The surface that this antibody Fv covers on a Streptomyces tetratricopeptide repeat protein is mostly helical and rich in charge. An acidic helix end and its adjoining loop lie beside the arginine-bearing C-terminal helix, where tyrosine, valine and threonine side chains offer places to pack.

Target sequence: MEAARALTRAEDDLRAARDGIEEPARTFFFGEASLAHETACTLRDLHDQKGAISQFRRSVRTRGAAFKRTHAVTLSYLGATQISAGNVEEACATWSQAVDAMEEGIYSGRARQGVMQMRNLLTPYRRRGIPAAVELETRAARYLRTVD

Starting design: VH: DVQLQESGPSLVKPSQTLSLTCSVTGDSISNNAFSWIRKFPGNRLEYMGYVKYNGKAYYNPSLKSRISITRDTSKNQYYLDLNSVTTEDTATYYCANVFGRYWGQGTLVTVSA VL: DIVLTQSPATLSVTPGNSVSLSCRASQSVLFDLHWYQQKSHESPRLLIKYASTRASGIPSRFRGRGRGTRFRLSINSVETEDFGMYFCQQQYGRIATFGGGTKLEIK

All structures and binding effects described here, however plausible, are predictions and not measurements. Binder residues are marked HC (heavy chain) or LC (light chain), and unmarked residues belong to the target. Numbering is sequential along each chain. Each candidate is made from the best design so far, called the reference, and compared with it.

Candidate 1 changes HC asparagine 97 to phenylalanine and HC phenylalanine 99 to leucine, both in CDR-H3. Predicted affinity falls sharply. In the reference, HC Asn97 hydrogen-bonds to the Glu103 backbone, and HC Phe99 nestles among Glu103, Arg142, Tyr143 and Thr146. The candidate has no reliable bound structure, so the cause could be the lost amide, the lost ring or both.

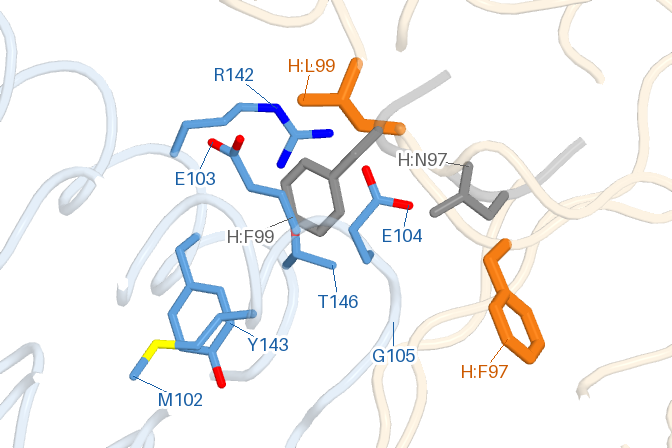
HC asparagine 97 to phenylalanine and phenylalanine 99 to leucine, with old side chains gray, new ones orange, and target residues including Glu103, Arg142 and Tyr143 blue. Dashes in these pictures mark polar contacts in a single prediction; only those that persist from model to model count as bonds in the text.

Candidate 2 changes HC asparagine 54 to serine in CDR-H2 and LC glutamine 91 to alanine in CDR-L3. Predicted binding is improved, and both edits enter the reference. LC Ala91 gives up a hydrogen bond to Arg142 but still rests against it and keeps its own backbone bond to Arg145. HC Ser54 grazes Val147, whereas the asparagine has no stable contact. HC Lys52 also replaces LC Arg94 in bonding to the Arg145 backbone. The smaller side chains may let the loops settle differently.

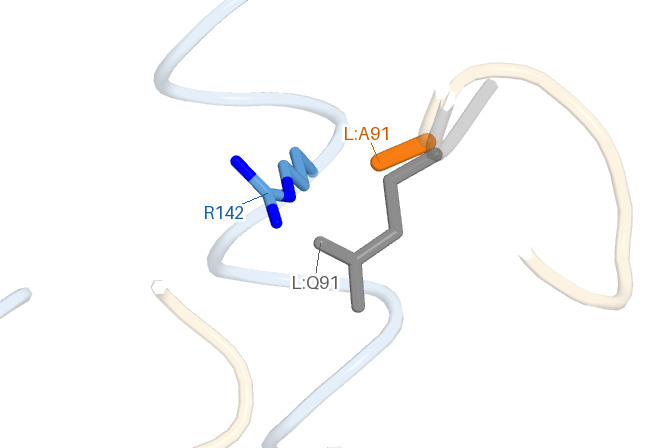
LC glutamine 91 to alanine, beside Arg142.

Candidate 3 changes HC tyrosine 53 to isoleucine in CDR-H2 and LC alanine 91 to glutamine. Predicted binding is essentially unchanged, so the reference stays. HC Ile53 retains the packing against Tyr107 and Val147 but loses a backbone bond with Thr146. LC Gln91 regains its bond to Arg142, while packing elsewhere against Thr138 and Thr146 is lost. Gains and losses may cancel.

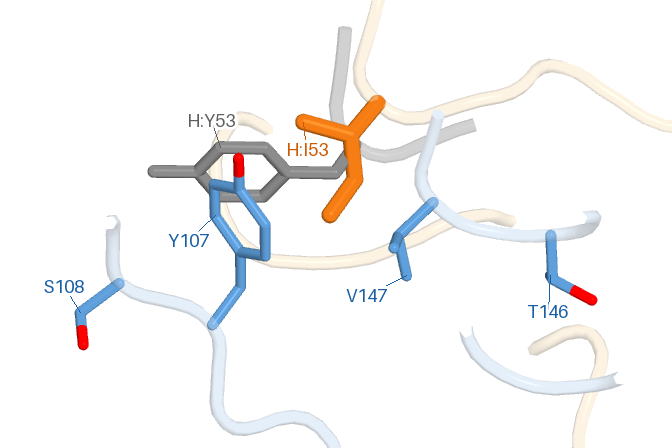
HC tyrosine 53 to isoleucine, with Tyr107, Thr146 and Val147.

Candidate 4 changes HC lysine 52 to tryptophan in CDR-H2 and LC lysine 49 to tyrosine in the framework. The modelled interface deteriorates severely. In the reference, HC Lys52 hydrogen-bonds to the backbone of Arg145 and Asp148, and LC Lys49 forms salt bridges with Asp100 and Glu103, despite nearby Arg139. The candidate cannot be placed with confidence, plausibly because aromatic rings cannot supply the positive charge these sites attract.

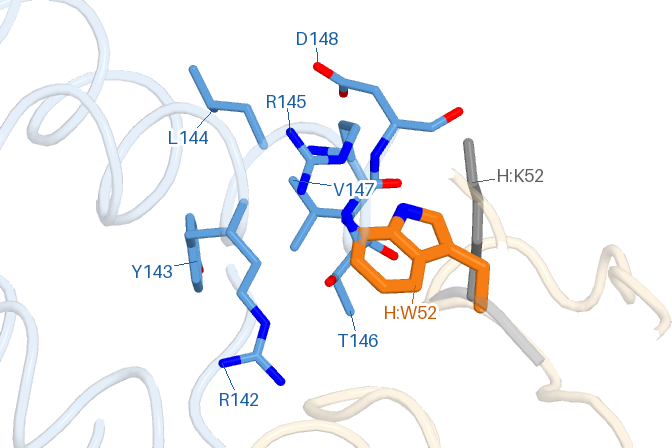
HC lysine 52 to tryptophan, overlaid on the reference pose near Arg145, Thr146 and Asp148.

Candidate 5 changes HC lysine 52 to leucine and HC asparagine 97 to leucine, and predicted binding is greatly reduced. Both original side chains hydrogen-bond to the target backbone, which a leucine side chain cannot do. That is a likely cost, although no dependable structure shows the new contacts.

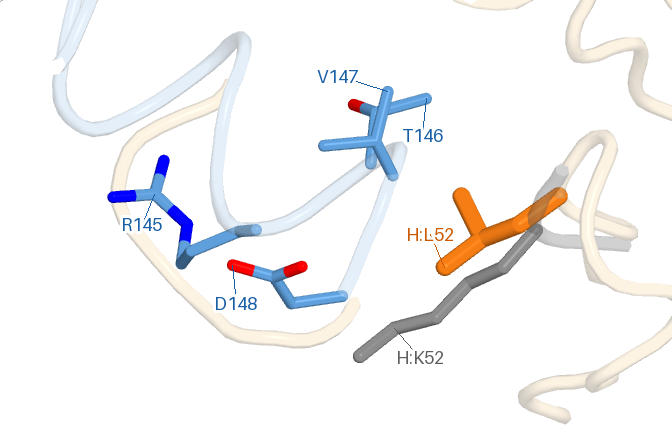
HC lysine 52 to leucine, overlaid on the reference pose beside Arg145 through Asp148.

Candidate 6 changes HC asparagine 31 to histidine in CDR-H1 and LC histidine 34 to glutamate in CDR-L1. Predicted affinity falls. HC His31 keeps the hydrogen bond to Arg69 but loses a backbone bond with Ile106. LC Glu34 replaces a hydrogen bond to Arg142 with a salt bridge. However, LC Tyr50 loses its bond to that arginine, HC Tyr102 its bond to the Glu104 backbone, and LC Asp32 its contact with Thr138. The new charge pair apparently fails to repay these losses.

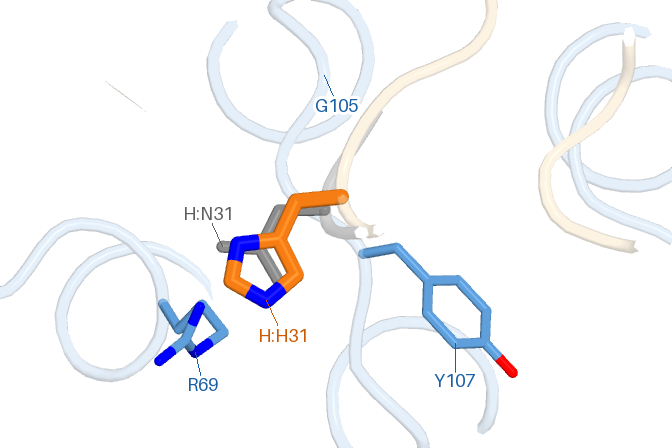
HC asparagine 31 to histidine, with Arg69, Gly105 and Tyr107.

Candidate 7 changes LC phenylalanine 31 to glutamine in CDR-L1 and LC alanine 91 to glutamate. The result is a steep fall in predicted affinity. In the reference, LC Phe31 lies against Val134 and Glu135, and LC Ala91 against Arg142. The new arrangement is uncertain, but losing the ring or crowding the arginine could explain the fall.

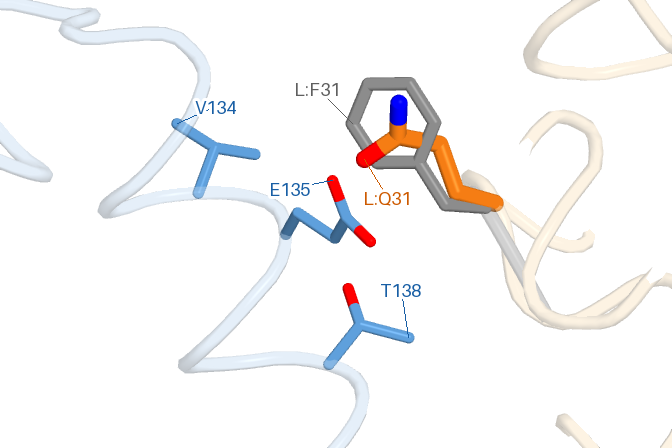
LC phenylalanine 31 to glutamine, with Val134, Glu135 and Thr138.

Candidate 8 changes HC asparagine 31 to valine and HC phenylalanine 99 to asparagine. Predicted binding is much reduced, and no trustworthy pose emerges. Valine cannot reproduce the side-chain bond to Arg69. A small amide also seems a poor substitute for a ring surrounded by Glu103, Tyr107, Arg142, Tyr143 and Thr146.

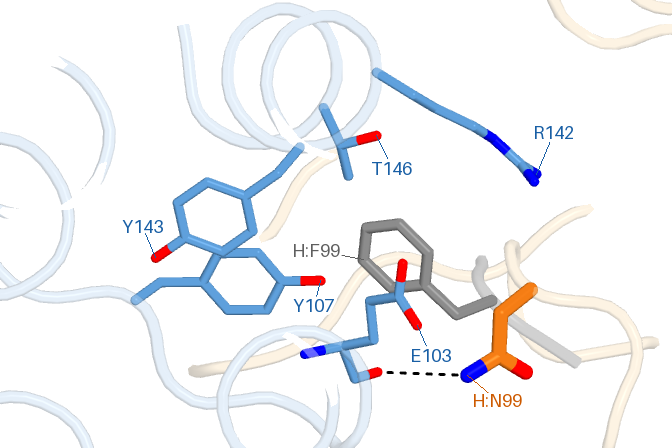
HC phenylalanine 99 to asparagine, among Glu103, Tyr107, Arg142, Tyr143 and Thr146.

Candidate 9 changes HC lysine 52 to glutamate and, in CDR-L2, LC tyrosine 50 to glutamine. The modelled interface deteriorates badly, leaving the new contacts undetermined. LC Tyr50 in the reference lies against Glu103, Arg139 and Arg142 and hydrogen-bonds to Glu103 and Arg142. Glutamine probably covers this area less well, and HC Glu52 may repel Asp148, which the lysine contacts.

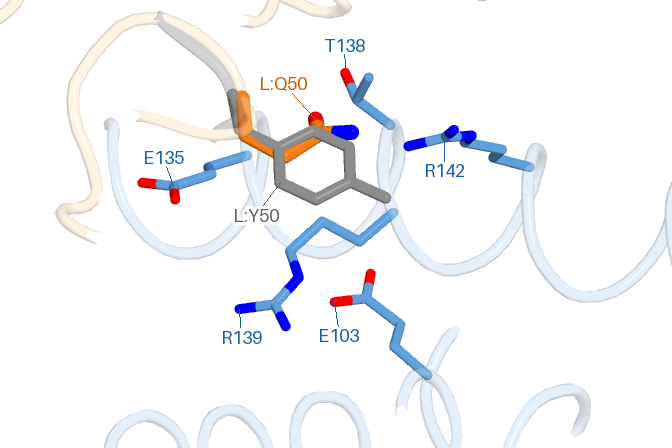
LC tyrosine 50 to glutamine, overlaid on the reference pose near Glu103, Arg139 and Arg142.

Candidate 10 changes HC tyrosine 53 to valine and LC phenylalanine 31 to tyrosine. Predicted affinity rises, and this becomes the reference. HC Val53 preserves both the packing against Tyr107 and Val147 and the backbone bond with Thr146. LC Tyr31 still covers Val134 and Glu135 and now reaches Thr138. This broader coverage may outweigh the loss of the bond from HC Lys52 to the Asp148 backbone.

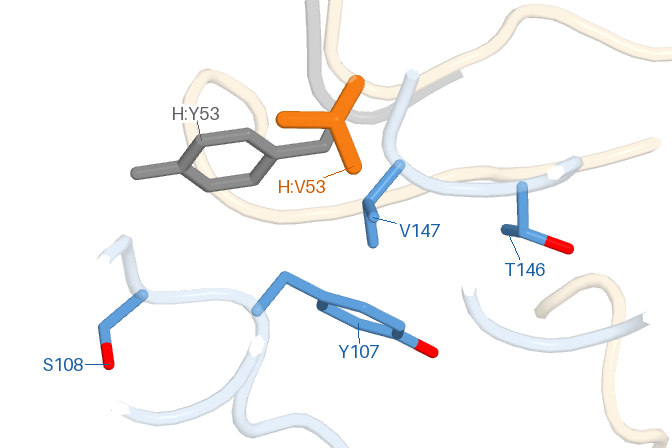
HC tyrosine 53 to valine, with Tyr107, Thr146 and Val147.

Candidate 11 changes HC asparagine 31 to tyrosine and HC lysine 52 to leucine. Predicted binding is strongly reduced. HC Tyr31 leans on Arg69, whereas the asparagine in this reference only brushes Tyr107. HC Leu52 still touches Thr146 but lacks the bond to the Arg145 backbone, suggesting that packing alone is insufficient there.

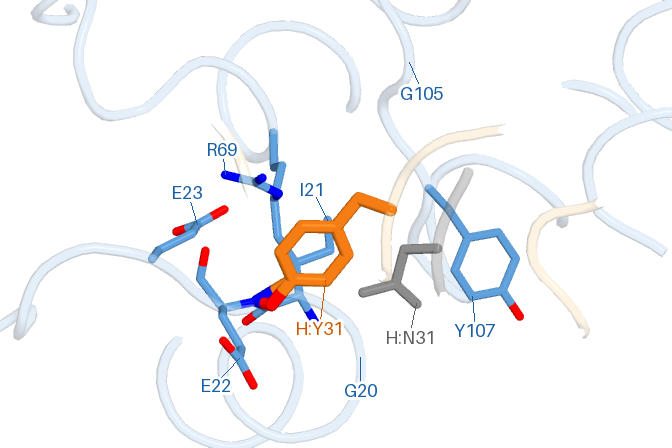
HC asparagine 31 to tyrosine, with target residues including Arg69, Gly105 and Tyr107.

Candidate 12 changes HC arginine 101 to lysine in CDR-H3 and LC alanine 91 to aspartate. Predicted affinity holds about level, and neither edit is kept. HC Lys101 maintains the salt bridge with Glu104. LC Asp91 adds one with Arg142, but LC His34 loses its hydrogen bond to that arginine and merely touches it, so one polar partner may simply displace another.

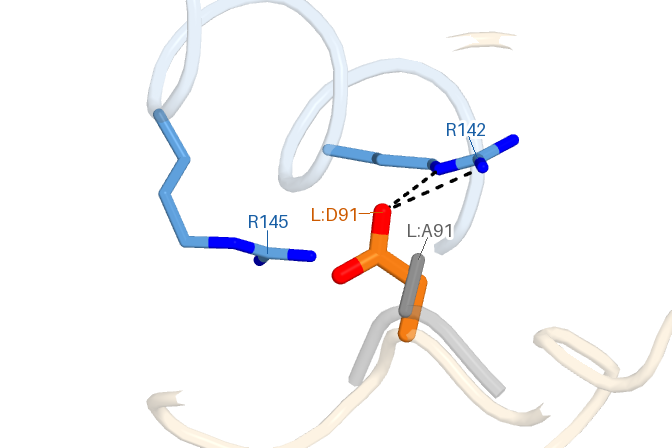
LC alanine 91 to aspartate, with Arg142 and Arg145.

Candidate 13 changes HC tyrosine 58 to glutamate in CDR-H2 and LC isoleucine 95 to threonine in CDR-L3. The modelled interface improves, and both edits are carried forward. Neither position contacts the target consistently, before or after. Elsewhere, HC Ser54 gains a backbone bond with Val147, and LC Thr53 loses its bond to Glu135. These contacts do not clearly explain the gain.

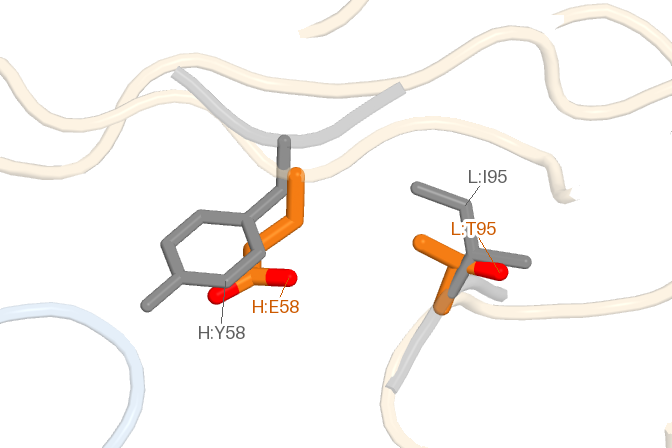
HC tyrosine 58 to glutamate and LC isoleucine 95 to threonine, with no target residue close enough to draw.

Candidate 14 changes HC phenylalanine 34 to tryptophan in CDR-H1 and LC alanine 55 to leucine in CDR-L2. With predicted binding about the same, the reference stands. Neither the old nor the new side chains make lasting contact with the target.

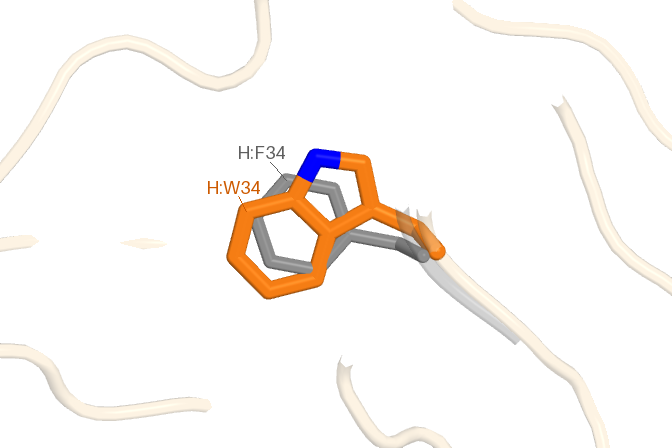
HC phenylalanine 34 to tryptophan, with no target residue within drawing range.

Candidate 15 changes LC tyrosine 31 to phenylalanine and LC alanine 91 to glutamine. Predicted affinity falls. LC Phe31 loses contact with Thr138, while LC Gln91 restores a hydrogen bond to Arg142. The result supports the reference pair without separating their contributions.

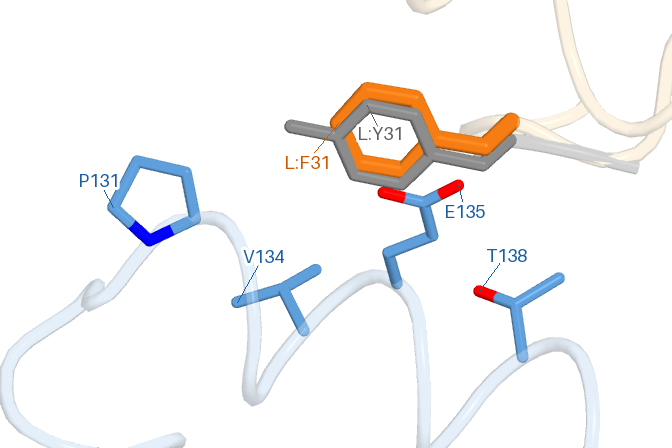
LC tyrosine 31 to phenylalanine, with Pro131, Val134, Glu135 and Thr138.

The best design is candidate 13, which differs from the start by HC Val53, Ser54 and Glu58 and LC Tyr31, Ala91 and Thr95. Its predicted binding is greatly improved over the start, and its modelled interface carries moderate confidence.

Final design: VH: DVQLQESGPSLVKPSQTLSLTCSVTGDSISNNAFSWIRKFPGNRLEYMGYVKVSGKAEYNPSLKSRISITRDTSKNQYYLDLNSVTTEDTATYYCANVFGRYWGQGTLVTVSA VL: DIVLTQSPATLSVTPGNSVSLSCRASQSVLYDLHWYQQKSHESPRLLIKYASTRASGIPSRFRGRGRGTRFRLSINSVETEDFGMYFCQQAYGRTATFGGGTKLEIK

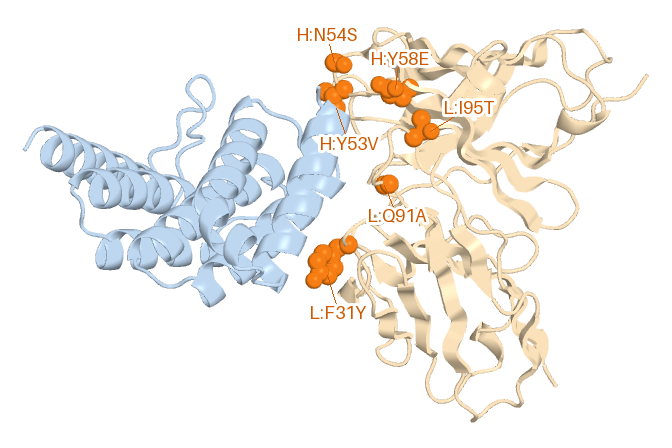
The final complex, with the target pale blue, the binder pale orange and side chains that differ from the start as orange spheres.

The predictions favor aromatic rings at HC 99 and LC 50 spanning Glu103 and Arg142, with LC His34 also bonding to that arginine. Around them, they favor complementary charges: LC Lys49 for Asp100 and Glu103, a basic residue at HC 101 for Glu104, and LC Asp32 for Arg145. Near the target's C terminus, they favor lysine at HC 52 to bond to the backbone, while a compact hydrophobic residue suffices at HC 53. Tyrosine at LC 31 together with alanine at LC 91 suits the face of the C-terminal helix.

Because the edits come in pairs, these individual preferences remain inferences. The predictions argue against replacing HC Lys52, making HC Asn97 hydrophobic, or removing the rings at HC 99, LC 31 and LC 50. They also give no reason to add acids around Arg142, since no candidate that does so improves predicted binding.